The surface this nanobody covered was made of a helical face, a loop following it and the end of a second helix. It belonged to the putative catalytic core domain of a MazG NTP pyrophosphohydrolase. All structures and binding effects here were predicted by computation, and none was measured.

Target sequence: MENAEKMINDLRDLCYNEAFKKGWHTDHSGNLLDKNKGEMISLIHSEVSEALEGERKGLMDSHLPHRPMPEVEMADAIIRIMDYCGRWNYDIGGAIIEKLAYNAQRLDHTLEERMKQGGKKF

Starting nanobody: QVQLQESGGGLVQAGGSLRLSCAASGTIDSIFYMGWYRQAPGKEREFVATIFDDGTINYADSVKGRFTISRDNAKNTVYLQMNSLKPEDTAVYYCAVLLSGNRGGPYWGQGTQVTVSS

In silico complex, binder last:
Amino acid sequence: MENAEKMINDLRDLCYNEAFKKGWHTDHSGNLLDKNKGEMISLIHSEVSEALEGERKGLMDSHLPHRPMPEVEMADAIIRIMDYCGRWNYDIGGAIIEKLAYNAQRLDHTLEERMKQGGKKF
Amino acid sequence: QVQLQESGGGLVQAGGSLRLSCAASGTIDSIFYMGWYRQAPGKEREFVATIFDDGTINYADSVKGRFTISRDNAKNTVYLQMNSLKPEDTAVYYCAVLLSGNRGGPYWGQGTQVTVSS
Repeated sequence: MENAEKMINDLRDLCYNEAFKKGWHTDHSGNLLDKNKGEMISLIHSEVSEALEGERKGLMDSHLPHRPMPEVEMADAIIRIMDYCGRWNYDIGGAIIEKLAYNAQRLDHTLEERMKQGGKKF
Repeated sequence: QVQLQESGGGLVQAGGSLRLSCAASGTIDSIFYMGWYRQAPGKEREFVATIFDDGTINYADSVKGRFTISRDNAKNTVYLQMNSLKPEDTAVYYCAVLLSGNRGGPYWGQGTQVTVSS
């Protein structure tokens, strides 16, 4: 788990640093841009929406034509998520590992619920 | 918690040379990039040159071929060798340093004056 946490945070830093080198985080004077968080999140959302469209239409990516469009759009969403987390100091690797541990504990409750009802849920 | 000290500015004749230095001190784990910006009176601060930890170097078009940026990682120091200076290069030159993993943006120096007389 420590290795996965580090790898995810290393990816966060890679994505942020590459955006920074391209000038995406600074103005022409070198000041850190006060980017609108809602706009950044909306752009993440748009990549996920493009992945849905790619699945619905069975499309390949126009720039990486050997890959399915949903695969590339999901990668684009992750790149934007990692850049966002780098910009705003979020420990995305730690959060993912902690959430996975929490969800594993809830699995017993979920299985008990499914077995009692014979139902579907979730 | 990082202090930057620029030095090497001064008055020089057109066609002359100067070498700027900027030393970073304080709590420093590692430095992602170091760079130089400049501001002439009545103008916005503008990019001059940057050097990243992986050796990537960028120059503004106006200085390309005349200025050379370099860094000494052991001293946490960035240098700007300025050759073939023109009156248009007259400005206050600012050092910028971004630490690795920094989420708050670059640290800025107080600036050093470069004046190029015609």

Residues are numbered sequentially along each chain, without an antibody numbering scheme. At the start, the binder's Phe32 and Tyr33 (CDR1) and Leu98 (CDR3) gathered around target Phe20. In CDR2, Phe52 lay against target Lys21 and Asp54 formed a salt bridge with it, while Arg103 in CDR3 paired with target Asp13. Framework residues Tyr37, Arg45 and Trp108 met the target loop from Ser29 to Asn31. Each trial was made on, and compared with, the best design so far, called the template.

Trial 1, F32E+G104F+G105W, was predicted to impair binding severely. Binder Phe32 had rested on target Asn17, Phe20 and Lys21, and both CDR3 glycines had grazed target Leu32, but the variant could not be placed reliably. A charge beside an aromatic ring or bulk in a flexible loop could each have been responsible.

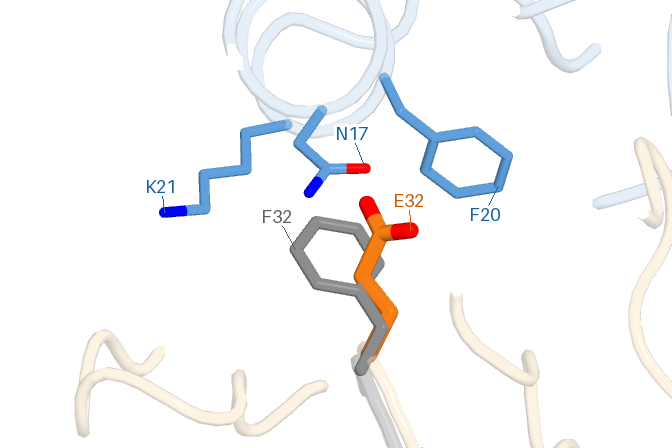
F32E, with the variant laid onto the earlier pose by target Asn17, Phe20 and Lys21; in close-ups the old side chain is gray, the new one orange and the target's residues blue. The close-ups each come from a single predicted structure, whose polar contacts are dashed; the discussion ignores those that don't recur across predictions.

Trial 2, D53N, left predicted binding essentially unchanged. Neither side chain at this CDR2 position kept in touch with the target. Binder Arg103 traded its salt bridge to target Asp13 for a backbone hydrogen bond to Asn89, and binder Phe32 left target Phe20, with no evident net cost.

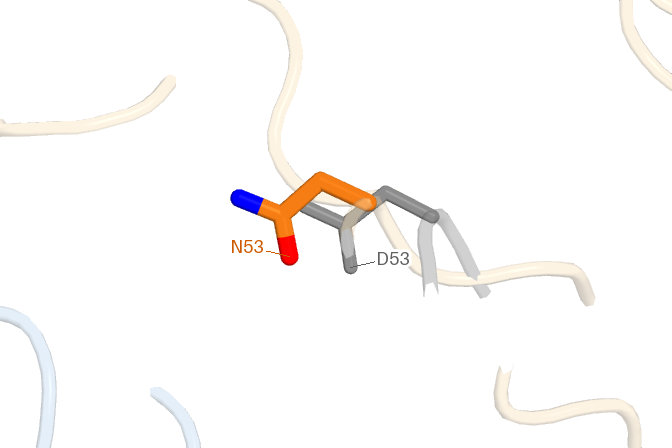
D53N, with no target residue near enough to draw.

Trial 3, F32M, had a neutral predicted effect. Methionine covered target Asn17, Phe20 and Lys21 just as phenylalanine had, suggesting that a flexible nonpolar chain could stand in for the ring. New contacts from CDR2 and CDR3 brought no clear benefit, and the starting design remained the template.

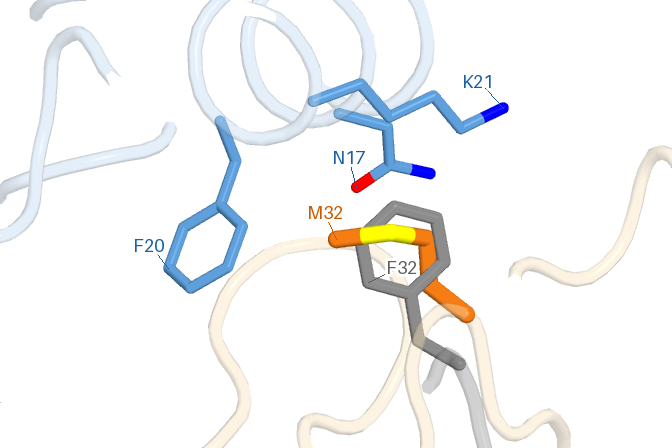
F32M beside target Asn17, Phe20 and Lys21.

Trial 4, F52Y, was predicted to improve binding. Like phenylalanine, the tyrosine lay against target Lys21, whose long aliphatic stem suits an aromatic partner. No bond from the added hydroxyl explained the gain. However, binder Thr56 now reached Lys21, and binder Ser100 and the Gly101 backbone hydrogen-bonded to target Asn17, so the nanobody may have seated better along the helix. This variant became the template.

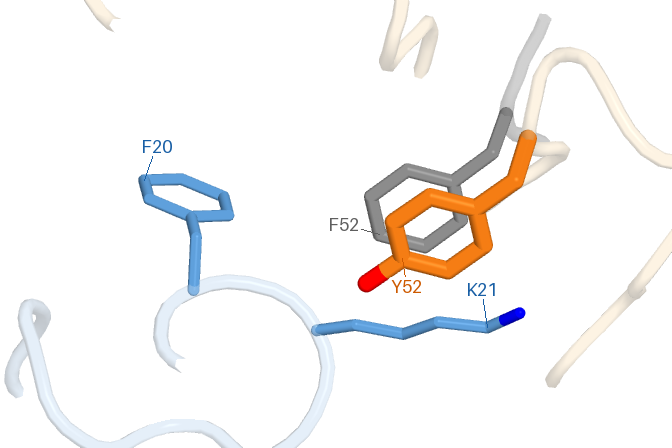
F52Y beside target Phe20 and Lys21.

Trial 5, T56W, had a negative predicted effect. This CDR2 threonine had both touched and hydrogen-bonded to target Lys21, whereas tryptophan only touched it. CDR3 also lost its hydrogen bonds to target Asn17 and its salt bridge to Asp13. The large ring may have nudged the binder out of register.

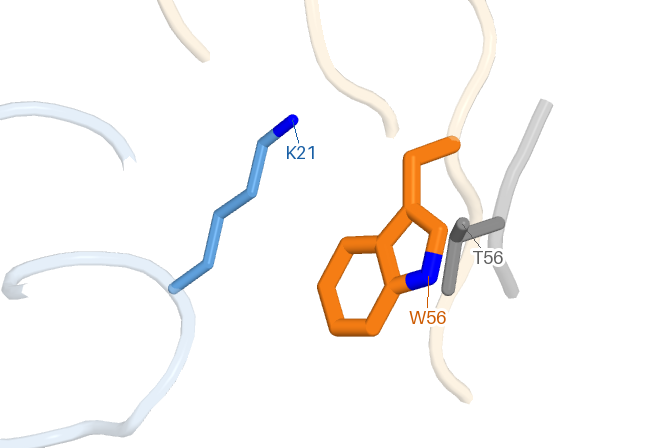
T56W next to target Lys21.

Trial 6, Y52D+N102R+R103G, was predicted to diminish binding sharply. No dependable pose emerged. The mutations removed the binder's ring on target Lys21, its salt bridge to Asp13, and Asn102, a CDR3 residue that had leaned on target Tyr16 and hydrogen-bonded to the backbone of Gly86 and Arg87. Their separate costs could not be told apart.

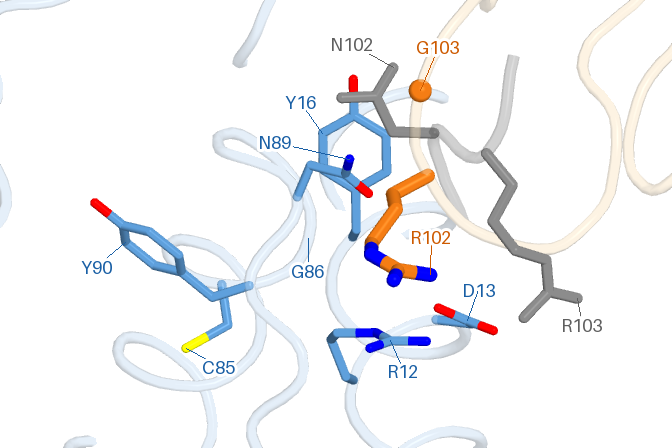
N102R and R103G among target residues including Arg12, Asp13, Tyr16 and Gly86.

Trial 7, Y33D, made little difference to predicted binding. Tyrosine had pressed against target Phe20, which the short aspartate only brushed, and binder Phe32 slipped off that ring too. This tolerance suggested that position 33 contributed little in this template, which was retained.

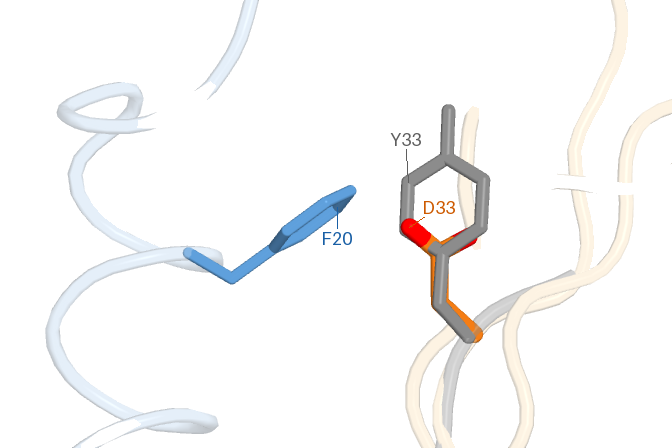
Y33D near target Phe20.

Trial 8, L98Y, was predicted to boost binding greatly. Leucine at this CDR3 position had reached only target Phe20. Tyrosine kept that contact, extended to Thr26 and Leu32, and hydrogen-bonded to the backbone of Gly30 and Leu32. A rigid ring with a polar tip probably suited this spot because it could cover nonpolar surface and satisfy exposed backbone at once, tying the target's helix and loop to the same side chain. Binder Tyr52 also gained contact with Phe20, although Thr56 left Lys21 and Arg45 lost its bond to Asn31. The variant was the new template.

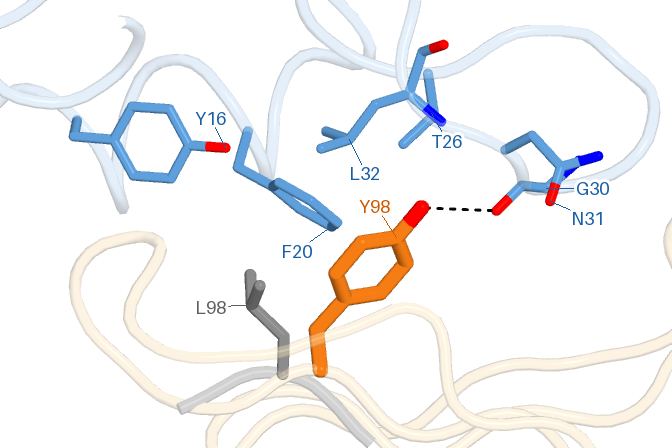
L98Y amid target Tyr16, Phe20, Thr26, Gly30, Asn31 and Leu32.

Trial 9, Y33F+Y52W+S100G, was predicted to impair binding. Binder Trp52 preserved the contacts with target Phe20 and Lys21, but Phe33 came away from Phe20, and Gly100 lacked the hydroxyl that had bonded to Asn17. Binder Tyr98 shifted toward target Tyr16 and Asn17, giving up Thr26 and its bond to Gly30. That rearrangement may have mattered, but it could not be pinned on one mutation.

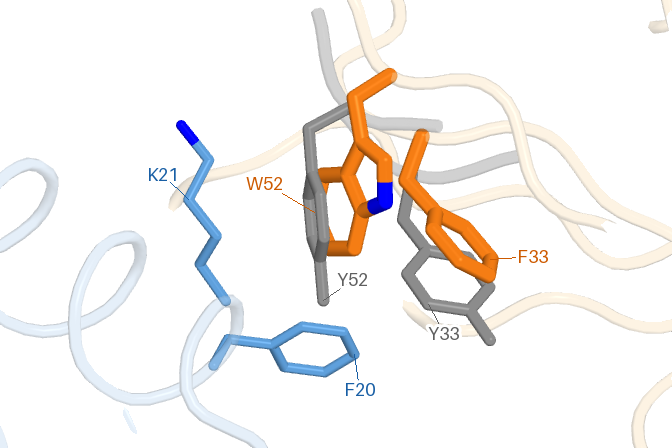
Y52W and Y33F beside target Phe20 and Lys21.

Trial 10, I28T+N58K+G101R, had a strongly negative predicted effect. Position 28 in CDR1 stayed clear of the target, and Lys58 in CDR2 gained a hydrogen bond to the backbone of target Lys21. Binder Arg101 lost the backbone bond that glycine had made to Asn17 and lay against Asp13, close to the like charge of target Arg12. With the Ser100 hydrogen bond and Arg103 salt bridge also gone, a disturbed CDR3 was a plausible cause.

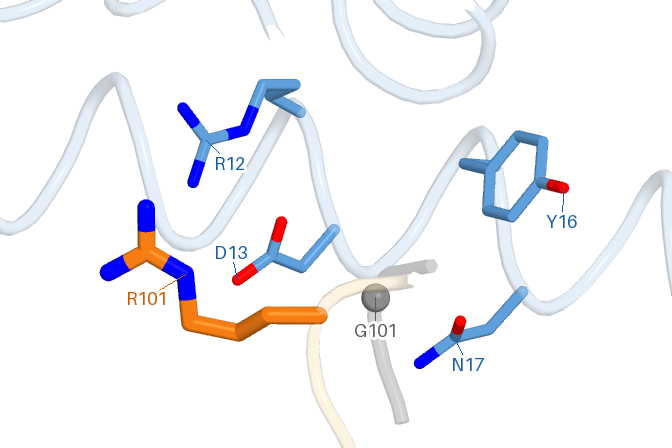
G101R near target Arg12, Asp13, Tyr16 and Asn17.

Trial 11, N58K, left predicted binding about level, and the template stayed. The lysine again reached the backbone of target Lys21, which asparagine had not. An exposed hydrogen bond competes with water and may yield little. The result also pointed to the other mutations, or to the combination, as the source of the loss in trial 10.

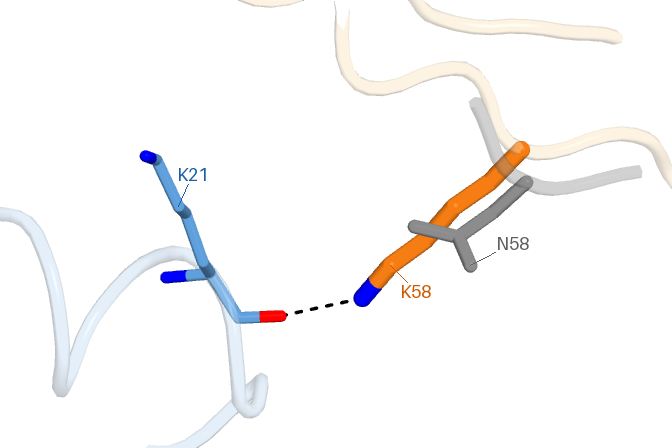
N58K next to target Lys21.

Trial 12, Y33M+T56V+N58K, had a positive predicted effect. Binder Met33 took over the contact with target Phe20, Val56 skimmed Lys21, and Lys58 made its backbone bond. Framework Phe47 gained a main-chain hydrogen bond with target His28, while binder Asp54 came near the like charge of Glu18. Since N58K alone had been neutral, the gain seemed to need at least one of the other mutations, but neither was isolated. All three entered the template.

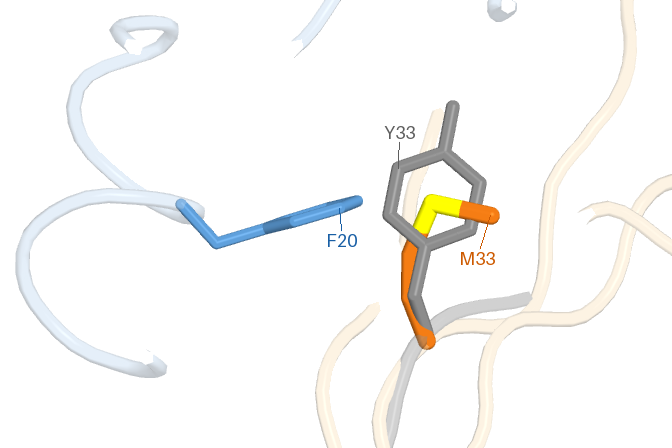
Y33M beside target Phe20.

Trial 13, Y98E, was predicted to diminish binding substantially. Glutamate still touched target Phe20 and formed a hydrogen bond with Tyr16, but it abandoned Thr26, Leu32 and the loop backbone. The bond from binder Phe47 to target His28 also disappeared. A carboxylate is costly to strip of water and, unlike a hydroxyl, cannot donate to a backbone carbonyl.

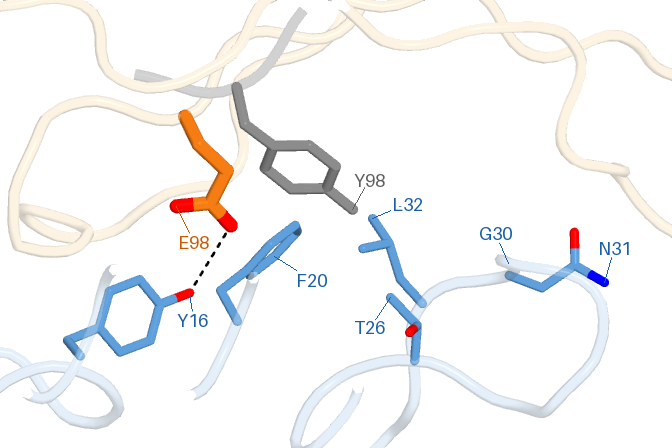
Y98E amid target Tyr16, Phe20, Thr26, Gly30, Asn31 and Leu32.

Trial 14, Y52E+S100N+N102K, was predicted to impair binding heavily. The model found no convincing arrangement of the complex. Binder Tyr52 had covered target Phe20 and Lys21, Ser100 had bonded to Asn17, and Asn102 had bonded to Tyr16 and the Gly86 and Arg87 backbone. As in trial 6, an acid at 52 came with a long basic residue at 102, so their effects remained entangled.

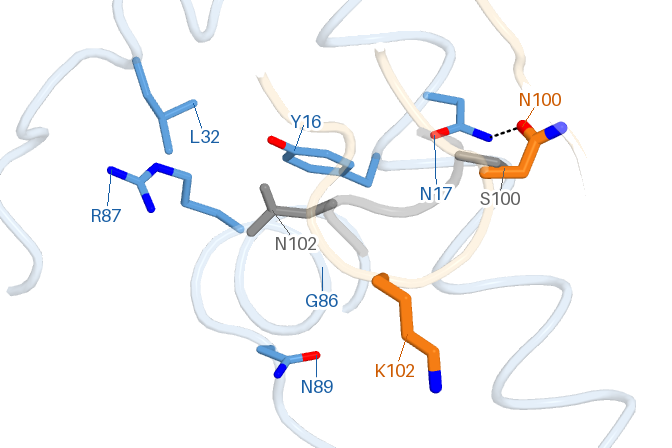
N102K and S100N among target residues including Tyr16, Asn17, Gly86 and Arg87.

Trial 15, Y98R, had a large negative predicted effect. Arginine is long and can donate hydrogen bonds, yet it retained only the contact with target Phe20. Binder Asn102 also lost its bond to Gly86, and Arg103 its salt bridge to Asp13. Length alone evidently could not replace the shape of a neutral ring.

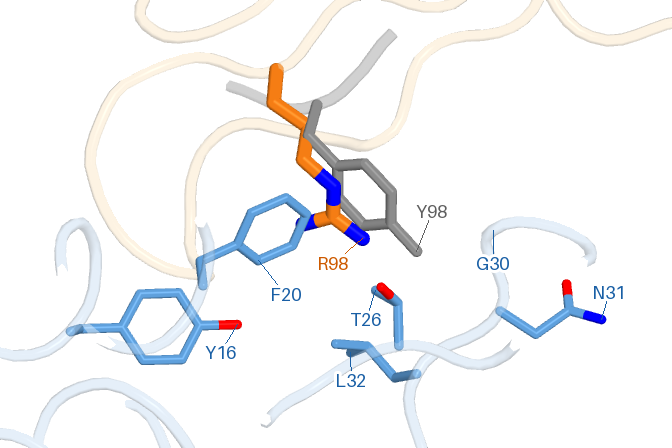
Y98R amid target Tyr16, Phe20, Thr26, Gly30, Asn31 and Leu32.

Trial 16, G101R, was predicted to diminish binding. Glycine's backbone bond to target Asn17 vanished, and this time the arginine found no lasting partner. Its neighbours Ser100 and Asn102 lost their bonds to target Asn17 and Tyr16, and binder Met33 left Phe20. Glycine may have allowed a loop shape that arginine disfavored, consistent with trial 10.

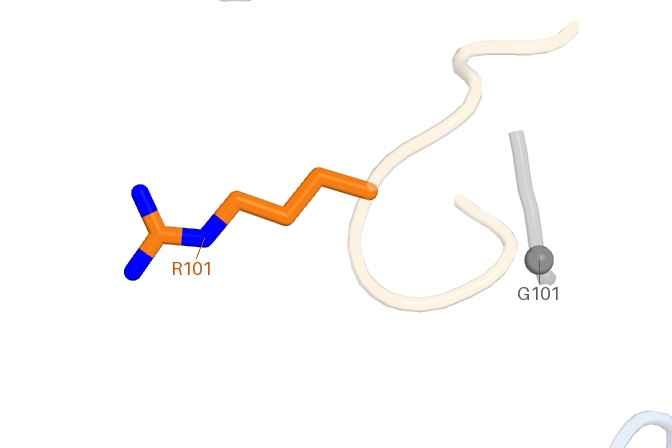
G101R, with the old binder laid onto the new pose and no target residue within drawing range.

Trial 17, Y98V, was predicted to impair binding markedly. Valine touched target Phe20 but fell short of the loop, and the nanobody shifted. Binder Tyr37 slid from target Ser29 and Gly30 to Leu32, Phe47 moved onto the vacated residues, and the Arg45 backbone lost its bond to Ser29. Together with leucine, glutamate and arginine, valine suggested that touching Phe20 was not enough without tyrosine's hold on the loop.

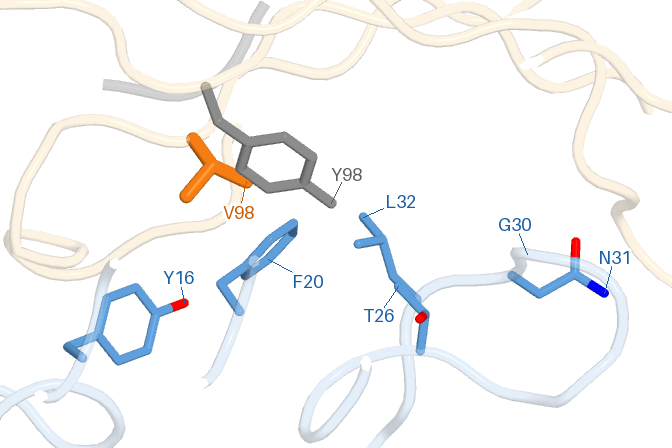
Y98V amid target Tyr16, Phe20, Thr26, Gly30, Asn31 and Leu32.

Trial 18, N102T, carried a steeply negative predicted effect. Asparagine had linked target Tyr16 to the backbone of Gly86 and Arg87, while threonine merely rested on Asn89. Contacts from binder Met33, Phe47 and Ser100 were lost as well. Though also polar, the shorter, branched threonine probably lacked the reach and geometry of the amide.

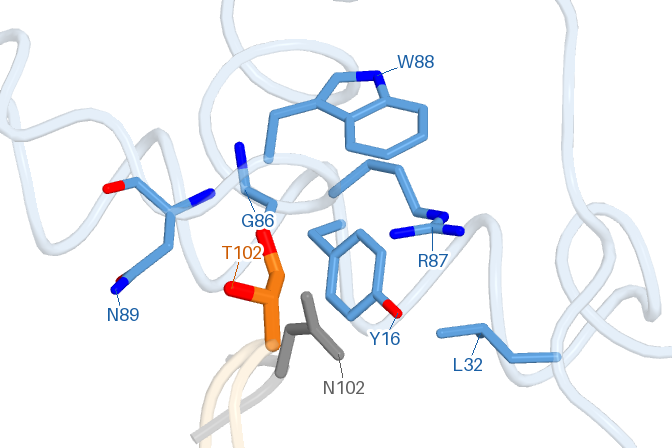
N102T among target residues including Tyr16, Gly86, Arg87 and Asn89.

Trial 19, G105I, was predicted to diminish binding greatly. Glycine had only grazed target Leu32, and isoleucine made no stable contact. Binder Arg103 settled against target Asp13, Tyr16 and Gly86, but Tyr98 lost Thr26 and its bond to the Leu32 backbone, and Ser100 let go of Asn17. The glycine therefore seemed to matter for the shape of CDR3, which a bulky branched residue could distort.

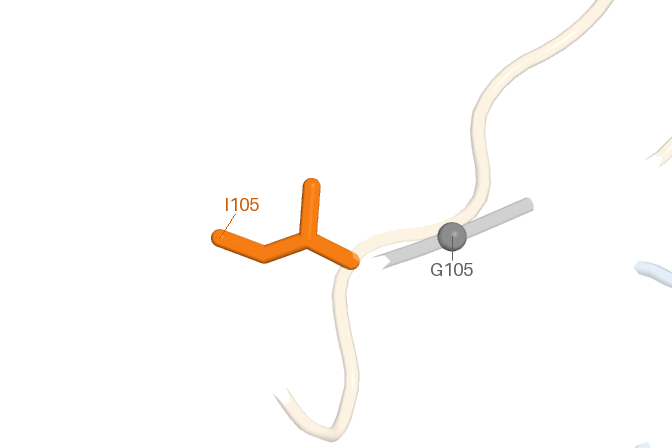
G105I, with no target residue close enough to show.

The best design overall was the template from trial 12, carrying Y33M+F52Y+T56V+N58K+L98Y. It was predicted to bind far better than the starting nanobody, and its interface was modelled with confidence.

Final nanobody: QVQLQESGGGLVQAGGSLRLSCAASGTIDSIFMMGWYRQAPGKEREFVATIYDDGVIKYADSVKGRFTISRDNAKNTVYLQMNSLKPEDTAVYYCAVYLSGNRGGPYWGQGTQVTVSS

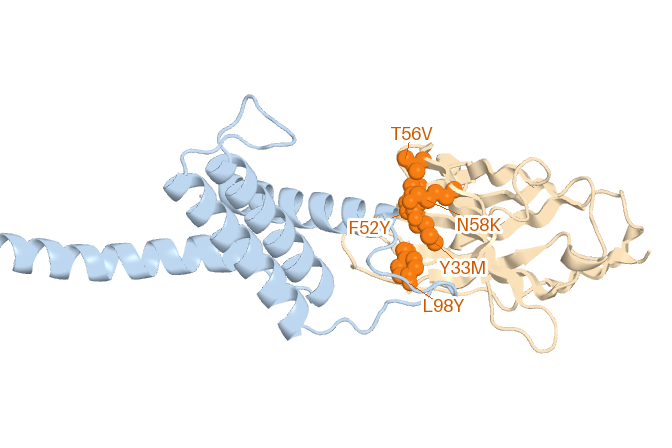
The whole final complex, with the target pale blue, the binder pale orange and side chains that differ from the start as orange spheres.

Above all, the predictions favored tyrosine at binder position 98, spanning target Phe20, Thr26 and Leu32 and bonding to the loop backbone. They also favored tyrosine at 52 against target Phe20 and Lys21, and a compact residue at 56. In CDR3, the preferred arrangement kept small residues, Ser100 and Gly101, at target Asn17, an amide at 102 between Tyr16 and the Gly86 and Arg87 backbone, and glycine at 105. The framework's hold on target His28 through Asn31, and the salt bridges from binder Asp54 and Arg103, accompanied the best design but were never tested alone. Binder positions 32, 33, 53 and 58 each tolerated a substitution.

The predictions argued against charged or short aliphatic side chains at 98, tryptophan at 56, arginine at 101, threonine at 102 and bulk at 105. Acids at 52 and basic residues at 102 were suspect too, though seen only in combination. The surface appeared to favor neutral rings around its Phe20 and Lys21, and a CDR3 free to place its hydrogen bonds precisely.